# Designing a minibinder against an octopus PIF1-like helicase

A tyrosine on one of the target's strands gives this site its character, offering an aromatic ring for side chains to lie against and a hydroxyl for hydrogen bonding. The target is the ATP-dependent DNA helicase PIF1-like from Octopus, possibly a single domain of it, and the binder is a helical protein of 63 residues. All structures and binding outcomes here come from computational prediction, not from measurement.

Target sequence: MWKLPLLEQLPGERHIFNSIDTVFNINEAEDYPVEFLNSLTPPGLPPYSFHLKIGAPVMLFGNLDPPKLCNGTQLIIKKMMLTVFETTILTGKPSSEPVYIPRIPLIPSDMPFQYKRLQFPLKQLCNGY

Starting binder sequence: PLSRIKIIERFKELGLGDYTKKVKKLVKLMTDEEADVFLEAIEQFKDNPEILKVMVDDILENQ

This is the structural model for those sequences.
């Protein structure tokens, strides 16, 4: 298996994709400004700020379209579009067909309040500075 | 421009006709290439209307 590259070692421009974080209870919005929600890093959620390049290896969180797109599926970013990434499956046999990954709403389970993070359900497999 | 028309019609065919106004707004924001990709993405998720709705709502919430 090839060593996973650092993000900065990949050619091309770095693209940044910020999540949209909102509280469920609008009466709590004054207590939980969006900047505070953005700073949270609950386990099992993607980060507020997702940094990517074309060709970056990523891993899928959760089951988006089982059995093909399930938790742990490894993907290569091919195109980064307004609402969706075009990818290919890194380890799948004849996986030249594109697979599309959208942002989905993600809700952390162990918080004293409920909020939603709308973000690509991906974990970066390479490090970025 | 042909992909934008196909996107609108495809949402209606998939039972998401209540999203027509949103989809018309969405396709105006897309380049031709983005519309082509989005049309293919719709086919991947044709059996999951909640994901299709999220894809449209995501862009509109980022306005």
């Amino acid at each position: 298996m090839w060593k996973l590259p650092l993000l900065e070692q990949l050619p091309g421009e770095r693209h940044i994709f910020n999540s949209i974080d909102t509280v469920f209870n609008i009466n709590e919005a004054e207590d939980y400004p969006v900047e505070f929600l953005n700073s949270l890093t609950p386990p099992g959620l993607p980060p507020y700020s997702f940094h990517l390049k074309i060709g970056a290896p990523v891993m899928l969180f959760g089951n988006l379209d089982p059995p093909k797109l399930c938790n742990g599926t490894q993907l290569i970013i091919k195109k980064m579009m307004l609402t969706v990434f075009e990818t290919t499956i890194l380890t799948g046999k004849p996986s030249s067909e594109p697979v599309y990954i959208p942002r989905i709403p993600l809700i952390p389970s162990d918080m004293p309040f409920q909020y939603k993070r709308l973000q690509f359900p991906l974990k970066q497999l390479c490090n970025g500075y | 421009p042909l992909s934008r028309i196909k996107i609108i019609e495809r949402f209606k065919e998939l039972g998401l006709g209540d999203y027509t106004k949103k989809v018309k707004k969405l396709v105006k924001l897309m380049t031709d290439e983005e519309a082509d990709v989005f049309l293919e993405a719709i086919e991947q998720f044709k059996d999951n209307p909640e994901i299709l709705k999220v894809m449209v709502d995501d862009i509109l919430e980022n306005q």

The tyrosine is target Tyr100. In the starting design, binder helix 3 runs across it, touching it with Val37, Glu40, Ala41, Gln44 and Phe45. Helix 4 lies against target Leu82, Thr83, Pro102, Arg103 and Pro105. Every replacement is in the binder, and each trial modifies the current lead, the best design up to that point.

## Helices 3 and 4 and the approach to them

Trial 1 combines L29M, V37E and M55N, and predicted binding strength seems lower than for the starting design. The variant has no reliable docked position, so only the old contacts can guide us. Binder Leu29, in helix 2, grazes target Leu82. Val37 rests on target Met81 and Tyr100, while Met55, in helix 4, rests on target Pro102 and makes a backbone hydrogen bond to Thr83. Putting a charge and an amide into these hydrophobic contacts is plausibly costly, though the effects cannot be separated. The starting design stays.

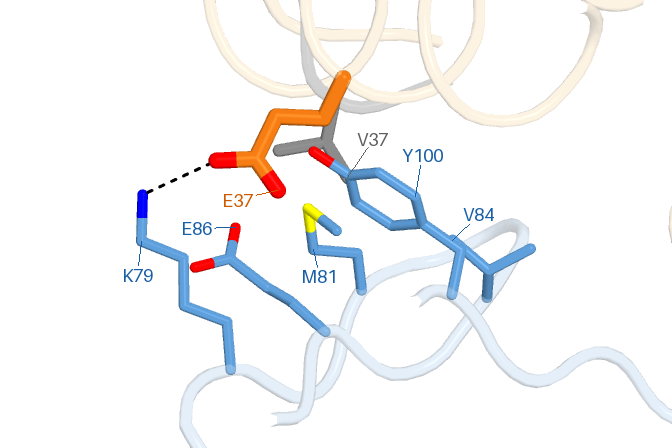
V37E near target Met81, Val84 and Tyr100, with the old side chain gray, the new one orange and the target's residues blue. Each close-up shows one of several predicted models, with close polar atoms joined by dashes; the discussion ignores those that don't recur across predictions.

Trial 2 tests M30F on the target: a probable wash. Position 30 sits in the loop before binder helix 3, and neither methionine nor phenylalanine keeps a lasting contact with the target here. An aromatic ring with nothing to settle against presumably adds little, and the replacement is not kept.

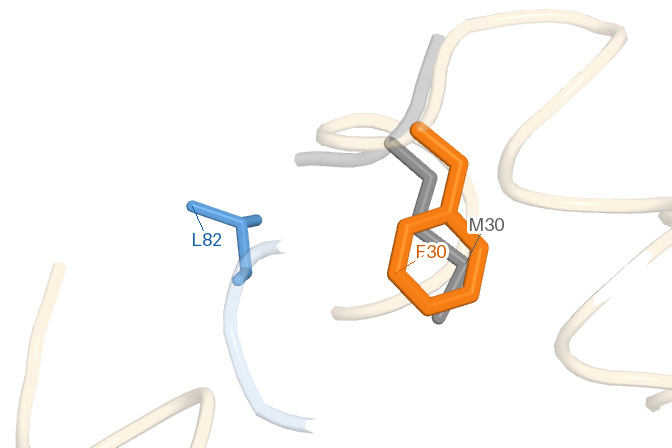
M30F beside target Leu82.

If E33I, Q44F and D58L are made together, as in trial 3, binding is likely to be much poorer. All three trade a polar side chain for a hydrophobic one. In helix 3, binder Glu33 forms a salt bridge with target Lys79, and Gln44 lies on target Val99 and Tyr100 while hydrogen bonding to the latter's backbone. In helix 4, binder Asp58 pairs with target Arg103. The new side chains can make none of these polar bonds, which may explain why the variant finds no convincing placement. It is dropped.

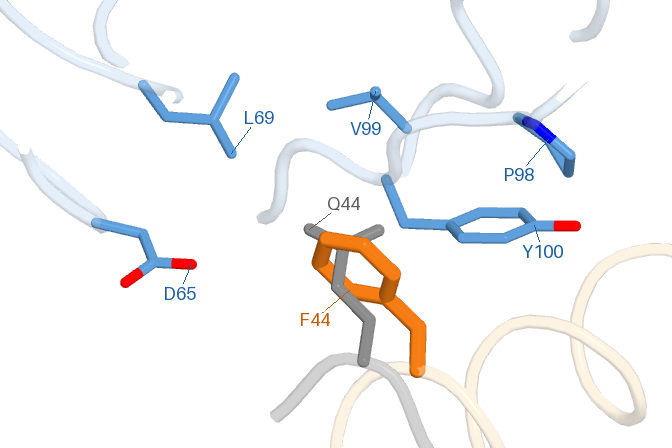
Q44F among target Asp65, Val99 and Tyr100.

## The Met81 edge and the binder's loops

In the E34D, V37L and V54I variant of trial 4, the binder's predicted hold on the target is stronger. Binder Asp34, in helix 3, settles against target Met81, which the longer glutamate only brushes. Leu37 keeps the valine's contacts with target Met81 and Tyr100 and also reaches Lys79. Ile54, in helix 4, meets target Pro105 just as valine does. Nearby, binder Phe38 moves from target Thr83 to Met81, and Asp58 gains a hydrogen bond to Thr83 as Ile59 leaves it. A snugger fit around Met81 is a reasonable explanation, but no single replacement can take the credit. All three enter the current lead.

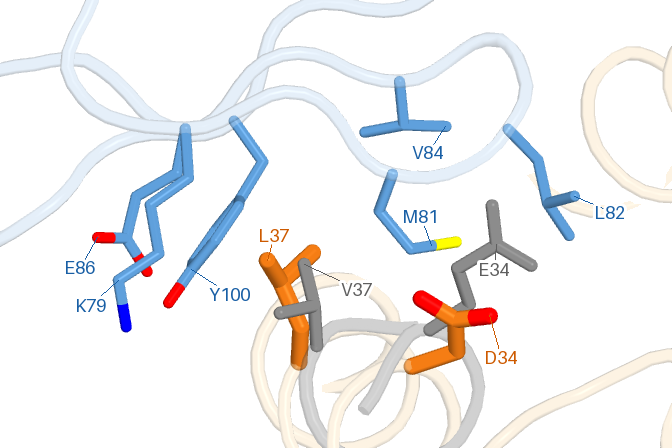
V37L and E34D near target Lys79, Met81 and Tyr100.

Trial 5 pairs T20D with M30F, and predicted binding strength seems higher than for the current lead. Binder position 20, in helix 2, has no persistent target contact with either side chain. Phe30 now lies against target Met81 and Leu82, where the methionine only skims Leu82, and binder Leu37 picks up target Val84. M30F alone made no clear difference in trial 2, so the ring may need the surroundings created in trial 4, or T20D may contribute indirectly. Both replacements are carried forward.

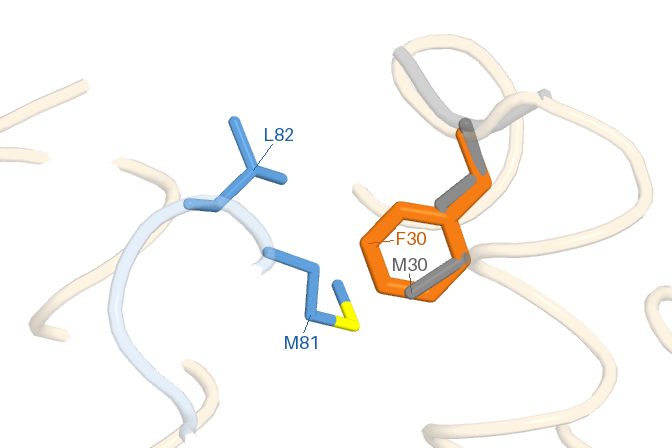
M30F next to target Met81 and Leu82.

Trial 6 tries D47N on the target: probably no real change. Binder residue 47, in the loop between helices 3 and 4, stays clear of the target as either aspartate or asparagine. Removing a charge that has no partner on the target seems to matter little, and Asp47 remains.

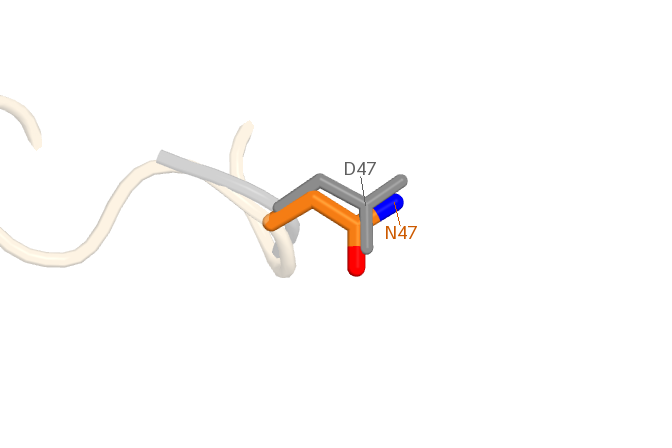
D47N, with no target residue close enough to be drawn.

## Around Tyr100 and back to the Leu82 edge

If F45Y is made, as in trial 7, binding is likely to be comparable. Binder Phe45, at the end of helix 3, nestles among target Leu64, Tyr100 and Pro102. Tyrosine preserves those contacts, reaches target Asp65 and hydrogen bonds to the backbone of Tyr100, while binder Leu37 loses Val84. An extra hydrogen bond need not pay, since a hydroxyl must give up water to form it. The current lead keeps phenylalanine.

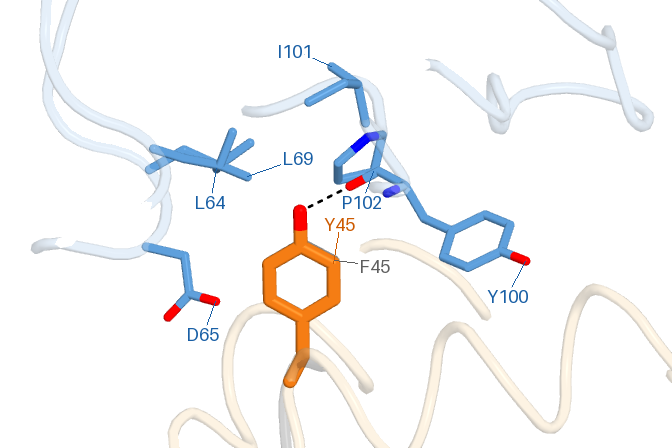
F45Y among target Leu64, Asp65, Tyr100 and Pro102.

In trial 8, the Q44Y and F45I variant, the binder's modelled hold is far weaker. No dependable arrangement of the complex emerges. Tyrosine at binder position 44 may be too bulky to copy the glutamine's approach to the target Tyr100 backbone, and isoleucine at 45 may not fill the ring's space between Leu64 and Pro102. Either or both could be responsible, and neither is kept.

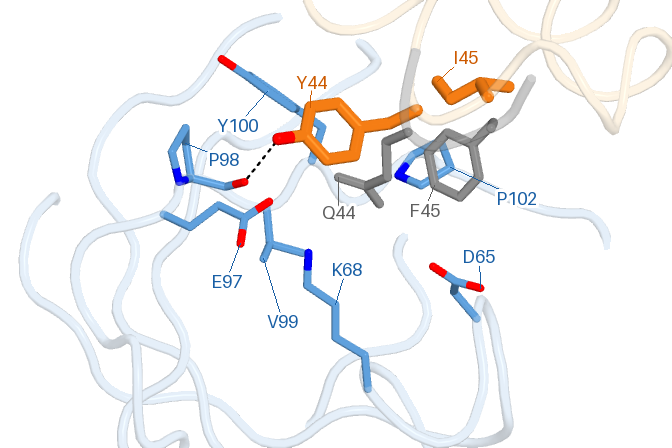
Q44Y and F45I near target Asp65, Val99, Tyr100 and Pro102.

Trial 9 makes F30W, and predicted binding strength seems far lower than for the current lead. Binder Phe30 touches both target Met81 and Leu82, whereas tryptophan retains only Met81. The salt bridge from binder Glu33 to target Lys79 also disappears. This replacement is made alone, so the loss belongs to it, perhaps because the larger double ring fits poorly and unsettles the start of helix 3. Phe30 stays.

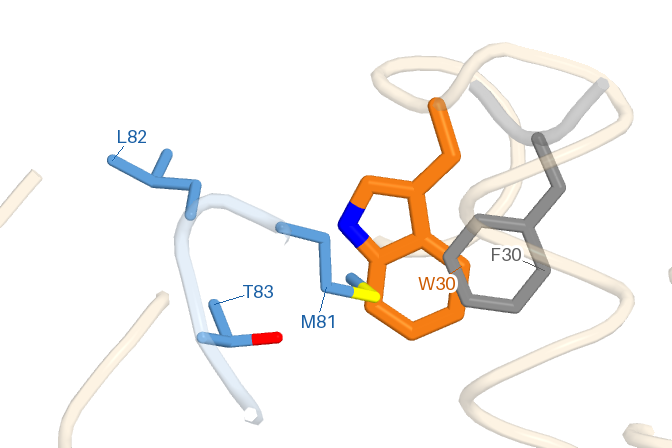
F30W beside target Met81, Leu82 and Thr83.

Trial 10 brings Q44D and D58E to the target: a probable severe impairment. The variant cannot be placed with confidence. Aspartate at binder position 44 cannot donate the glutamine's hydrogen bond, and it puts a negative charge near target Asp65. Glutamate at 58 keeps the charge that pairs with target Arg103, but its extra length may spoil the fit against Thr83 and Leu118. The two explanations remain entangled, and the current lead stands.

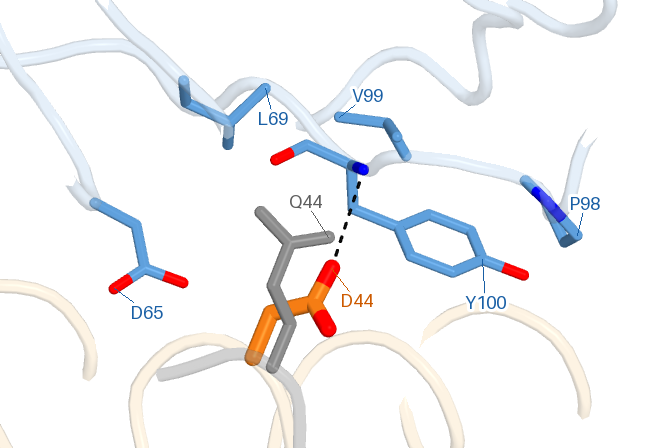
Q44D near target Asp65, Val99 and Tyr100.

If L29I, E40K and F45Y are made, as in trial 11, binding is likely to be about the same. Binder position 29 makes no sustained target contact before or after. Lys40, in helix 3, still leans on target Tyr100, but it sheds both the glutamate's hydrogen bond to that residue and its unfavorable closeness to target Glu86, changes that may cancel. Tyr45 again bonds to the Tyr100 backbone, and target Val84 passes from binder Leu37 to Met55. None of these replacements is adopted.

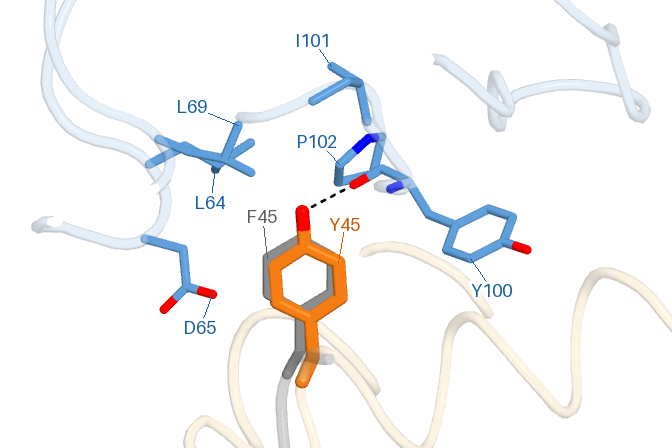
F45Y with target Leu64, Tyr100 and Pro102.

## Between Val84 and Tyr100

In the A41I variant of trial 12, the binder's computed hold on the target is stronger. Binder Ala41, in the middle of helix 3, touches only target Tyr100. Isoleucine spans from Tyr100 to Val84, apparently filling hydrophobic space that a methyl group leaves open.

The binder also shifts on the target. Its Phe30 leaves target Met81 and Leu82 for Leu7, and Asp34 both touches Leu7 and hydrogen bonds to its backbone, while the salt bridge from Glu33 to target Lys79 is lost. The gain may therefore come from the new seating as well as the local fit. A41I joins the current lead.

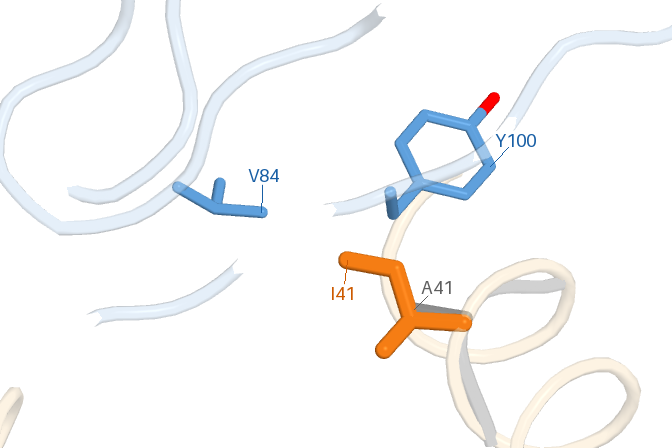
A41I with target Val84 and Tyr100, the old binder laid onto the new pose.

Trial 13 follows with I41L, and predicted binding strength seems lower than for the current lead. Leucine keeps target Tyr100 but misses Val84, and binder Phe30 loses target Leu7. Binder Leu37 regains target Met81 and Asp34 moves away from the like-charged Glu8, evidently without making up the difference. The two isomers have the same size, which suggests that isoleucine's branch close to the backbone suits this gap. Ile41 is retained.

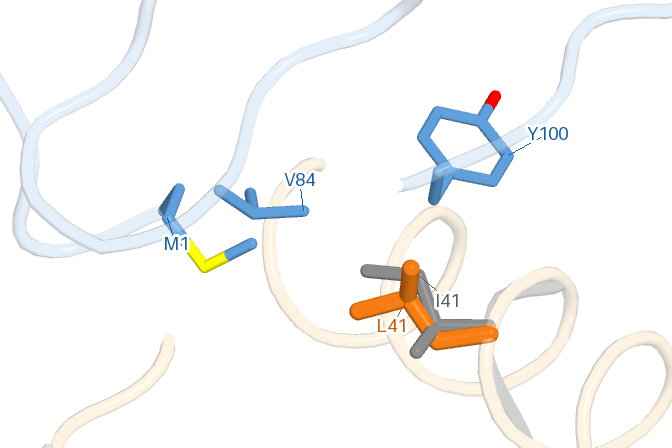
I41L near target Val84 and Tyr100.

## The flanks at Leu7 and Leu64

Trial 14 sets Q44A and Q63M against the target: a probable large impairment. Alanine at binder position 44 gives up the contact with target Val99 and the hydrogen bond to the Tyr100 backbone, merely grazing Asp65 and Tyr100. Position 63, the binder's last residue, touches the target only faintly either way. Binder Phe45 and Ile51 both lose target Leu64, and Asn62 loses Ile20, although Phe45 gains Tyr100 and Ile59 gains Leu7. The loss at 44 is the likelier cause, but it is not isolated. The pair is discarded.

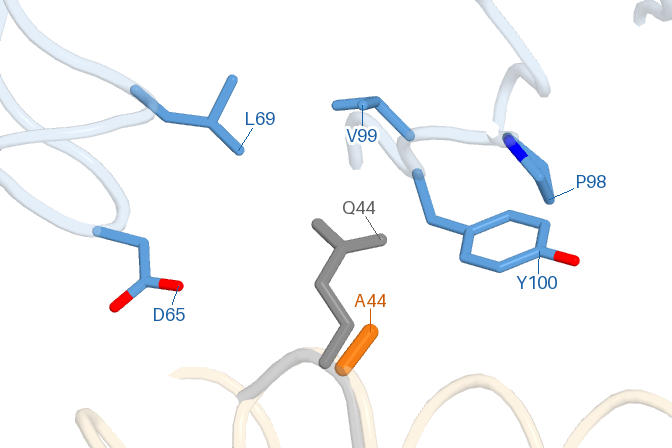
Q44A near target Asp65, Val99 and Tyr100.

If L37I and Q44S are made, as in trial 15, binding is likely to be similar. Binder Ile37 keeps target Leu7 but exchanges Tyr100 for Glu8. Ser44 gives up the glutamine's contacts and instead makes a backbone hydrogen bond with target Lys68. Binder Glu33 and Asp34 also engage target Glu8, and Glu40 leans on Tyr100, while Ile59 loses Thr83. Gln44 is thus not indispensable, perhaps because these new contacts compensate. The current lead is unchanged.

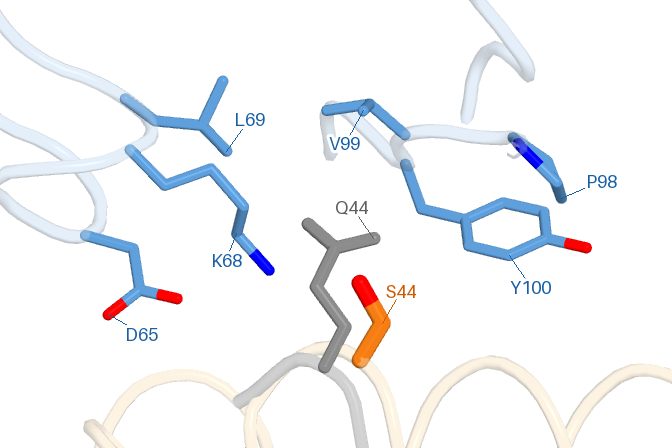
Q44S near target Lys68, Val99 and Tyr100.

In trial 16, the F30H and I51F variant, the binder's predicted hold is much weaker. Binder Phe30 rests on target Leu6 and Leu7, but the more polar histidine finds no stable contact. In helix 4, Phe51 keeps the isoleucine's contact with target Leu64 and adds Ile104. The binder shifts, and Asp34 loses its contact and hydrogen bond with target Leu7. Histidine may release this flank, or the bulkier Phe51 may lever the binder aside. Neither replacement is kept.

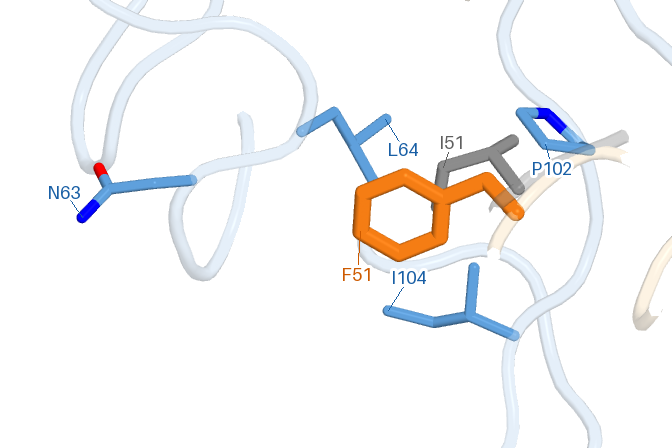
I51F among target Leu64, Pro102 and Ile104.

## The whole interface

The best design overall comes from trial 12 and carries T20D, M30F, E34D, V37L, A41I and V54I. It is predicted to bind far better than the starting design, with a confidently modelled interface.

Final binder sequence: PLSRIKIIERFKELGLGDYDKKVKKLVKLFTDEDADLFLEIIEQFKDNPEILKIMVDDILENQ

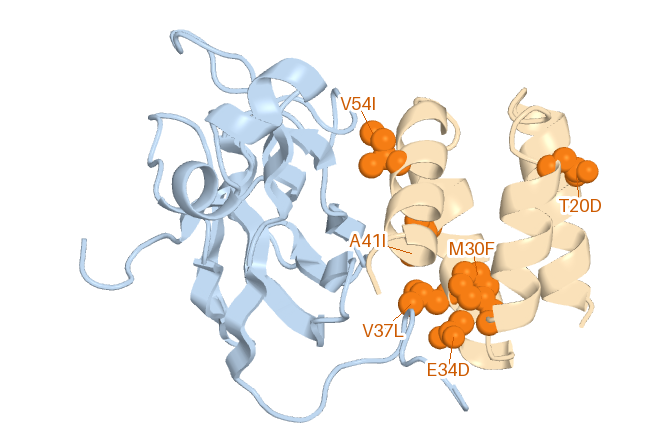
The final complex, with the target pale blue, the binder pale orange and the side chains that differ from the start as orange spheres.

The predictions favor a binder that surrounds target Tyr100 with well-fitted side chains. Isoleucine at binder position 41, bridging to target Val84, is preferred over both alanine and leucine. Position 37 suits a branched hydrophobic residue, and position 45 suits phenylalanine or tyrosine against target Leu64 and Pro102. Glutamine at 44, bonded to the Tyr100 backbone, is the safest choice, with serine tolerated alongside L37I.

On the flanks, the favored design places Phe30 on target Leu6 and Leu7, with Asp34 bonded to the Leu7 backbone. Helix 4 supplies hydrophobic side chains at 51, 54, 55 and 59, and Asp58 to pair with target Arg103.

The predictions argue against tryptophan at 30 and leucine at 41, each tested alone. With less certainty, because they come in combinations, they also disfavor aromatic residues, aspartate or alanine at 44, loss of the ring at 45, replacement of Asp58, phenylalanine at 51, and polar side chains at 30, 37 or 55.